Scientist: The target is a bacterial molybdenum-pterin-binding protein: MRYQIKYKVWLEKDGEIIMGLGREKLLKEIQKQGSISKAAKELGISYKKAWSFLKAMEKRLGTKLVETKRGGEKGGGAVLTEEAQKLIKEFEKLVKRFEGVKKRAESNG

The starting nanobody, numbered sequentially, is: QVQLVESGGGLVQAGGSLRLSCAASGSDISKYRTGWYRQAPGKQRELVAAINSLGWIAYADSVKGRFTLSRDNAKNTVYLQMNSLKPEDTAVYYCNVFNGDDYWGQGTQVTVSS

Colleague: Every structure and outcome here is predicted by computation, and none is measured.

Scientist: The first step makes W56Y, A58D and F98I in the nanobody. Its W56 rests against target E83, K86 and L87, A58 against E82, and F98 against E58, T63 and K64. What happens?

Colleague: The modelled interface deteriorates, with no reliable placement. Smaller side chains at 56 and 98, or an acid beside target E82, could be responsible. The starting design remains the parent sequence.

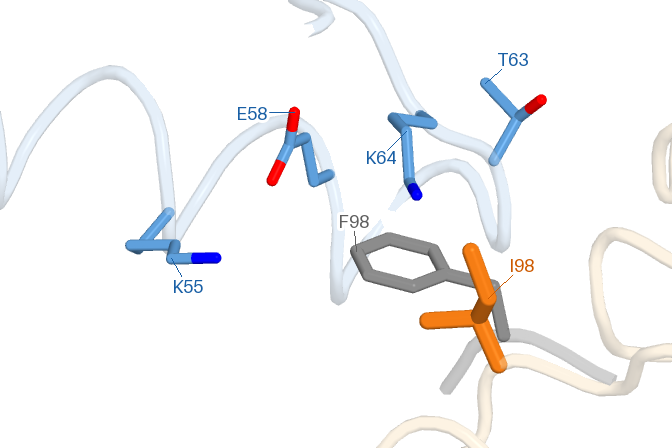
F98I laid onto the earlier pose, with the old side chain gray, the new one orange, and target K55, E58, T63 and K64 blue. These views use one predicted model apiece and draw its polar contacts as dashes; only those that persist from model to model count as bonds in the text.

Scientist: What about Y59R in CDR2, where the backbone hydrogen-bonds to target E82?

Colleague: It is more likely to bind, by the model, and becomes the parent sequence. The backbone bond stays, while nanobody S53 loses its bond to target L61 and A58 loosens from E82. Positive charge may suit this acidic patch, but the contacts don't explain the gain.

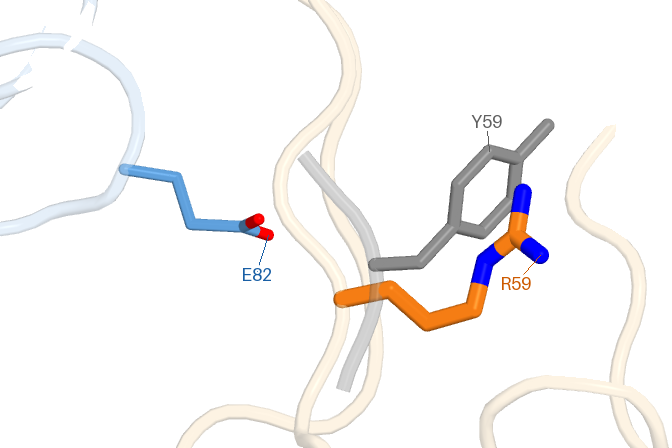
Y59R with target E82.

Scientist: Next are R33K, N52T and G100V. In CDR1, R33 lies along target T63 and K64, near the latter's like charge, and salt-bridges E83. N52 hydrogen-bonds to T63, and the G100 backbone to K55.

Colleague: The modelled interface deteriorates sharply, leaving no trustworthy pose. Lysine keeps the charge but lacks arginine's broad bonding head, though any of the substitutions could be responsible.

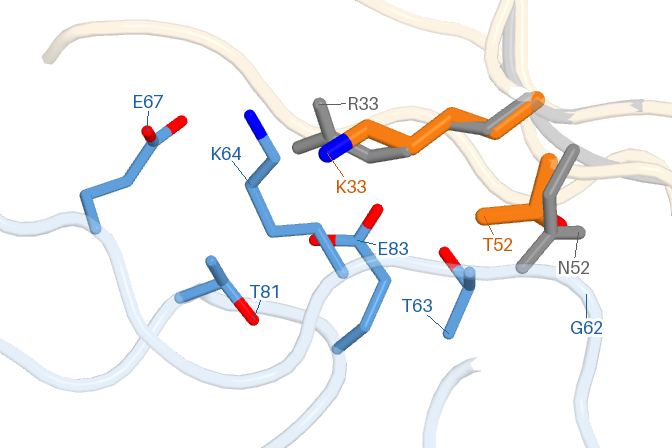
R33K and N52T on the earlier pose, with target T63, K64, E67 and E83.

Scientist: And Y32F, N52D and W56K? Y32 grazes target G62, N52 bonds to T63, and W56 leans on E83 and K86.

Colleague: By the model, binding is far less likely, and the placement is uncertain. Lysine would trade a broad ring for positive charge beside target K86, which is one possible cause.

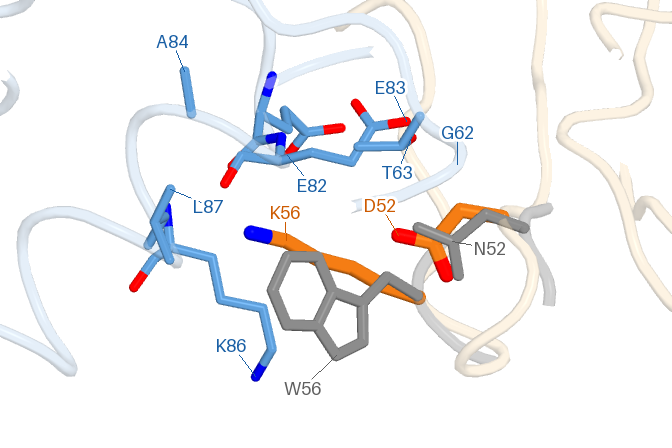
W56K and N52D on the earlier pose, with target T63, E83 and K86.

Scientist: Take R33F, S53T and F98I. R33 bridges to target E83, S53 brushes L61, and F98 in CDR3 covers E58, T63 and K64.

Colleague: The modelled interface deteriorates badly, with no dependable arrangement. A salt bridge and the ring at 98 go together, so I can't separate their effects.

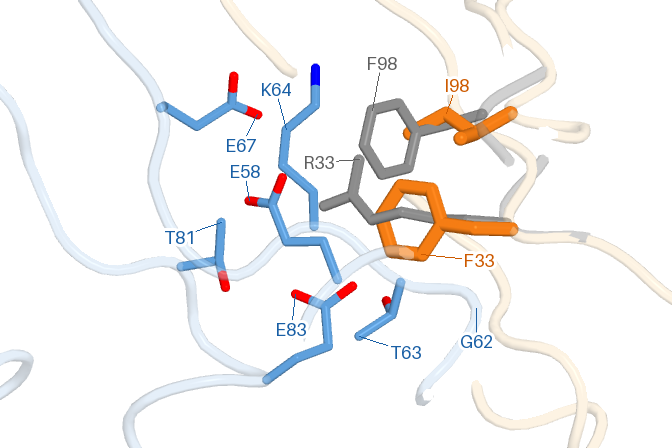
R33F and F98I on the earlier pose, with target E58, T63, K64 and E83.

Scientist: What does R33Y do alone, replacing the arginine paired with target E83?

Colleague: That variant is much less likely to bind, by the model, and finds no convincing pose. Tyrosine offers bulk and a hydroxyl, so the missing charge or arginine's reach probably matters.

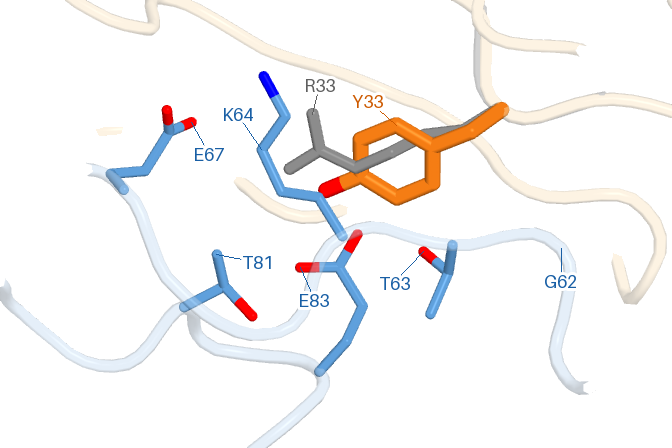
R33Y on the earlier pose, with target T63, K64, E67 and E83.

Scientist: Now W56I, I57Y and A58D, all in CDR2. W56 meets target E83 and K86, I57 skims E82, and A58 lightly touches E82 and E83.

Colleague: There is a steep deterioration in the modelled interface, and no settled pose. Isoleucine offers less surface than tryptophan, and aspartate may repel the target's glutamates.

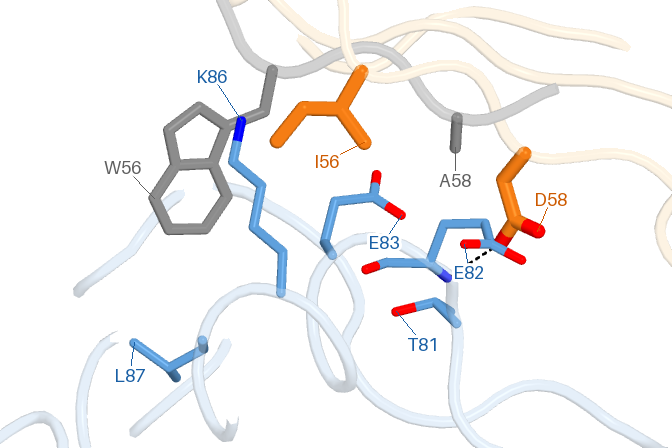
W56I and A58D with target E82, E83, K86 and L87.

Scientist: How about R33P, A58L and R59E? R33 pairs with target E83, A58 sits at the edge of E82 and E83, and the R59 backbone bonds to E82.

Colleague: The model makes binding far less likely and can't place the nanobody reliably. Losing both arginines and adding an acid plausibly suits this acidic patch poorly, and proline may also distort CDR1.

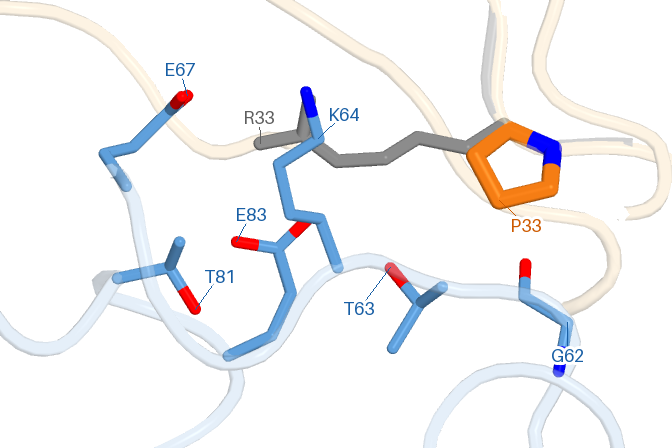
R33P on the earlier pose, with target T63, K64, E67 and E83.

Scientist: Consider F98D alone, replacing the ring against target E58, T63 and K64.

Colleague: The modelled interface deteriorates greatly, with no credible pose. Aspartate could in principle pair with target K64, but it removes the ring and approaches E58's negative charge. The ring's surface seems important.

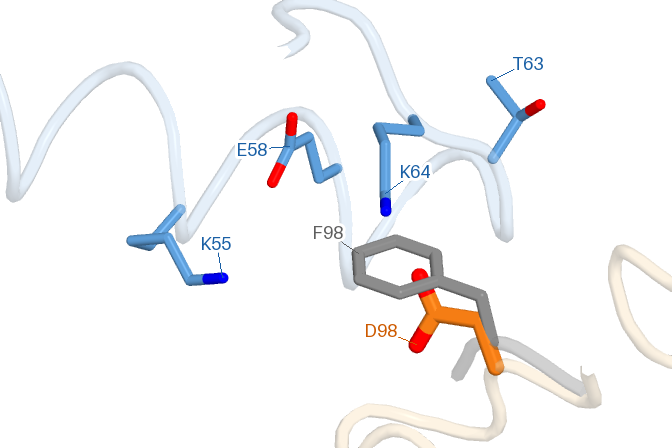
F98D on the earlier pose, with target K55, E58, T63 and K64.

Scientist: And G100L, where the CDR3 backbone hydrogen-bonds to target K55?

Colleague: Binding becomes much less likely, by the model, and the pose is unresolved. The loop may need glycine's backbone freedom or lack room for a side chain, which would also fit the step containing G100V.

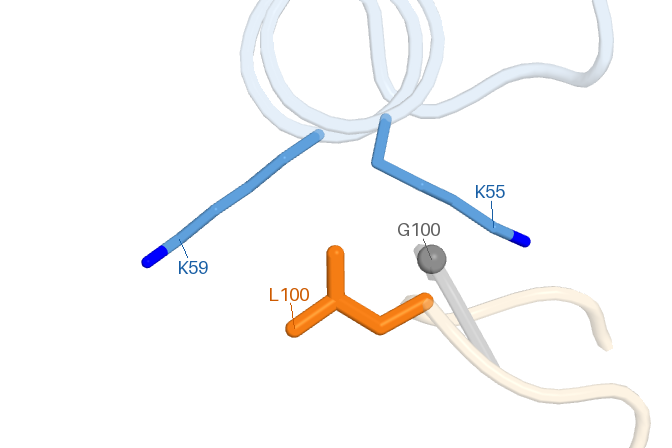
G100L with target K55 and K59.

Scientist: Next come N52F, F98L and D102P. N52 bonds to target T63, F98 covers E58, T63 and K64, and D102 salt-bridges K64.

Colleague: Here the modelled interface deteriorates severely, without a reliable placement. A hydrogen-bonding group, a ring and a charge all go at once, so none takes the blame alone.

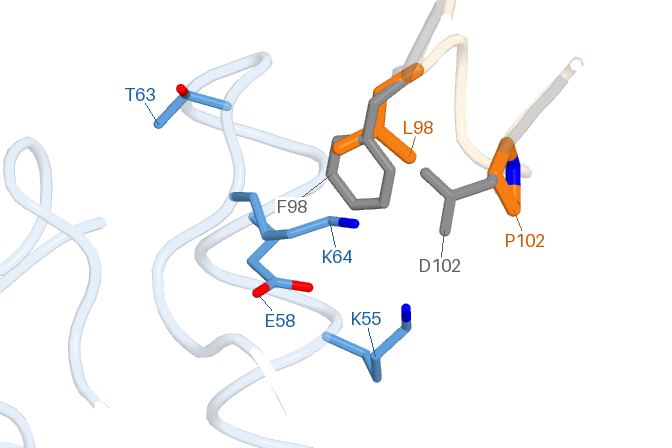
F98L and D102P on the earlier pose, with target E58, T63 and K64.

Scientist: What about R33S, at the arginine that lies along target T63 and K64 and reaches E83?

Colleague: It is far less likely to bind, by the model, with no clear pose. Small serine fares poorly just as bulky tyrosine does, suggesting the long, charged side chain is what counts.

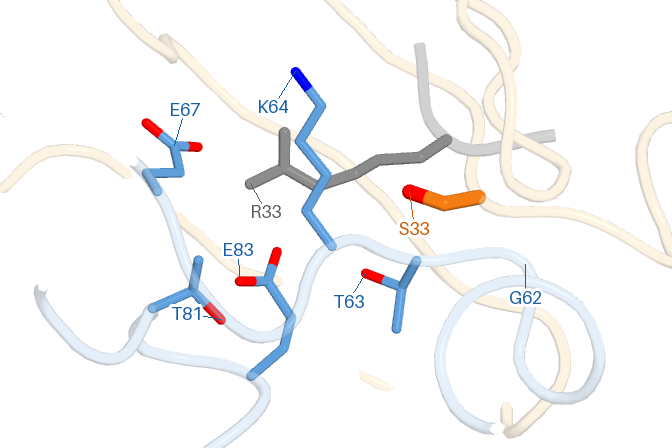
R33S with target T63, K64, E67 and E83.

Scientist: Take Y32F with F98Y. Y32 only grazes target G62, while F98 rests on E58, T63 and K64.

Colleague: The modelled interface improves greatly, giving a new parent sequence. Y98 keeps the ring's contacts and adds hydrogen bonds to target K55 and E58, while F32 still grazes G62. Nanobody S53 now sits against target G62 and bonds to the L61 and G62 backbones, and R33 no longer crowds K64's charge. The added hydroxyl is a plausible cause, but neither substitution is isolated.

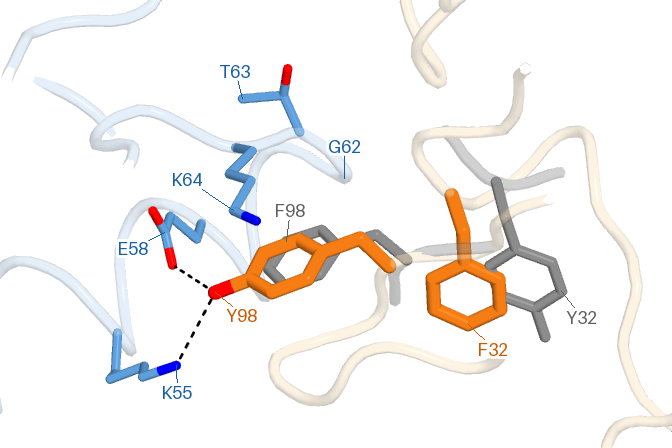
F98Y and Y32F with target K55, E58, G62, T63 and K64.

Scientist: Then F32M, S53G and L54I? F32 brushes target G62, S53 bonds to the L61 and G62 backbones, and L54 touches K13.

Colleague: The model finds this more likely to bind, so it becomes the parent sequence. M32 remains peripheral, G53 keeps only the backbone bond to target G62, and I54 reaches L61 as well as K13. That added hydrophobic contact may help, though the credit can't be divided. The gain comes despite framework R45 nearing the like charge of target R70.

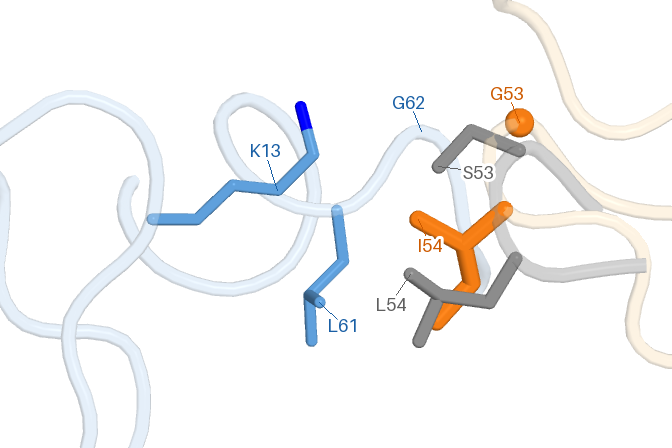
S53G and L54I with target K13, L61 and G62.

Scientist: Now N52P, A58L and Y98F. N52 bonds to target T63, A58 touches E82, and Y98 bonds to E58 while covering T63 and K64.

Colleague: The modelled interface deteriorates heavily, and no pose is dependable. Positions 52 and 98 both lose hydrogen-bonding groups and 58 gains bulk, so this doesn't single out the hydroxyl.

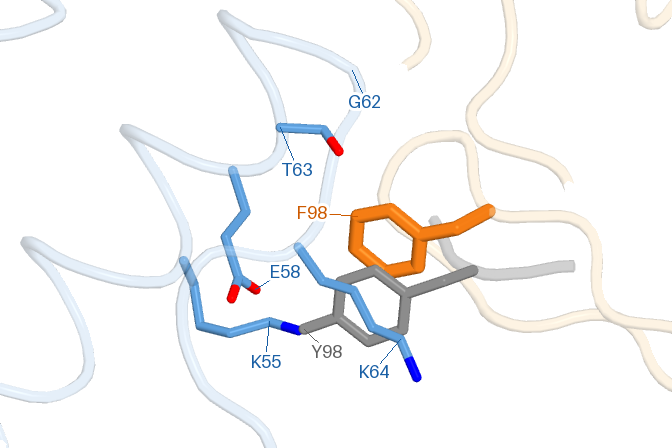
Y98F with target K55, E58, T63 and K64.

Scientist: And N52L alone, at the asparagine that touches and bonds to target T63?

Colleague: By the model it is much less likely to bind, with no secure placement. Leucine is similar in size, but its side chain can't hydrogen-bond, suggesting that the amide matters.

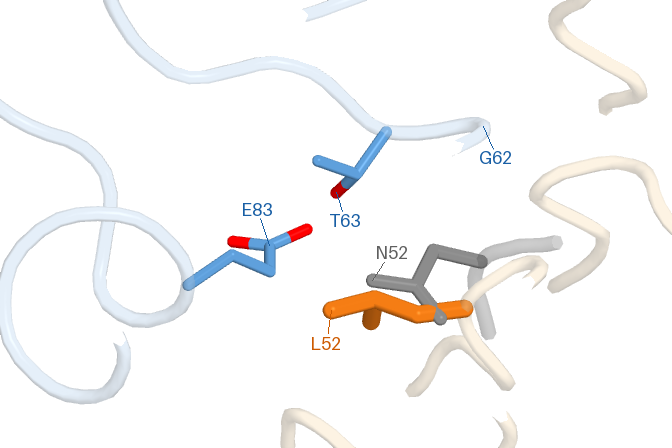
N52L with target G62, T63 and E83.

Scientist: What about G53P, W56F and I57S? The G53 backbone bonds to target G62, W56 covers E83, K86 and L87, and I57 skims E82.

Colleague: The modelled interface deteriorates sharply. P53 touches target G62 but loses the bond, F56 keeps the same neighbours, and the S57 backbone bonds to K86. Nanobody R45 also moves away from target R70. Proline's lack of a backbone NH, or the smaller ring at 56, may outweigh those gains.

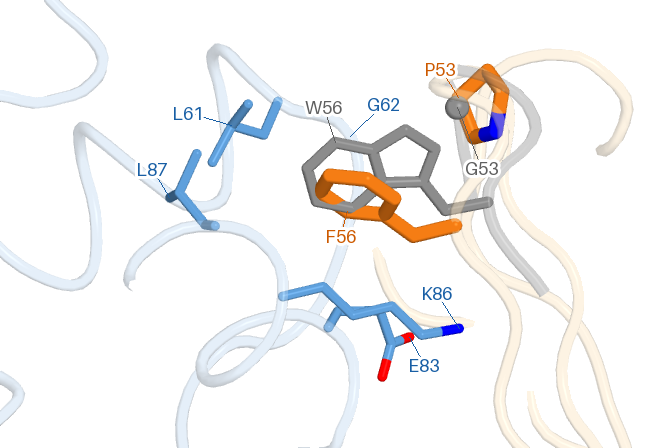
W56F and G53P with target L61, G62, E83, K86 and L87.

Scientist: Which design comes out best?

Colleague: The parent sequence carrying Y32M, S53G, L54I, Y59R and F98Y has a confidently predicted interface and is far more likely to bind than the start, by the model: QVQLVESGGGLVQAGGSLRLSCAASGSDISKMRTGWYRQAPGKQRELVAAINGIGWIARADSVKGRFTLSRDNAKNTVYLQMNSLKPEDTAVYYCNVYNGDDYWGQGTQVTVSS

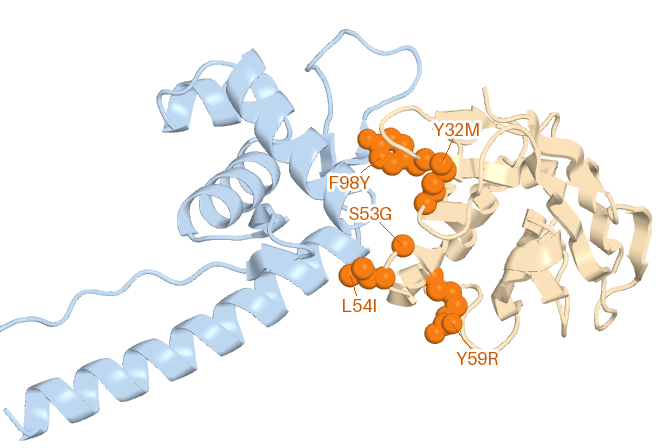
The final complex, with the target pale blue, the nanobody pale orange, and side chains differing from the start as orange spheres.

Scientist: So what does this target want from a binder?

Colleague: The predictions favor surrounding the target's G62–K64 loop and pairing with nearby charges. Single substitutions support arginine at 33, bridging target E67 and E83; asparagine at 52, bonding to T63; an aromatic ring at 98; and glycine at 100, whose backbone bonds to K55. Arginine at 59, near target E82, also helps in the model.

With less direct evidence, they favor tyrosine at 98, bonding to target E58; tryptophan at 56, over E83, K86 and L87; small residues at 53 and 58; and isoleucine at 54, against L61. Nanobody Y37 and D102 complete the pairing with target E67 and K64, while position 32 seems tolerant. The predictions argue against uncharged residues at 33, losing the amide at 52 or the ring at 98, bulk at 100 and, more tentatively, proline at 53 or acids facing target E82 and E83.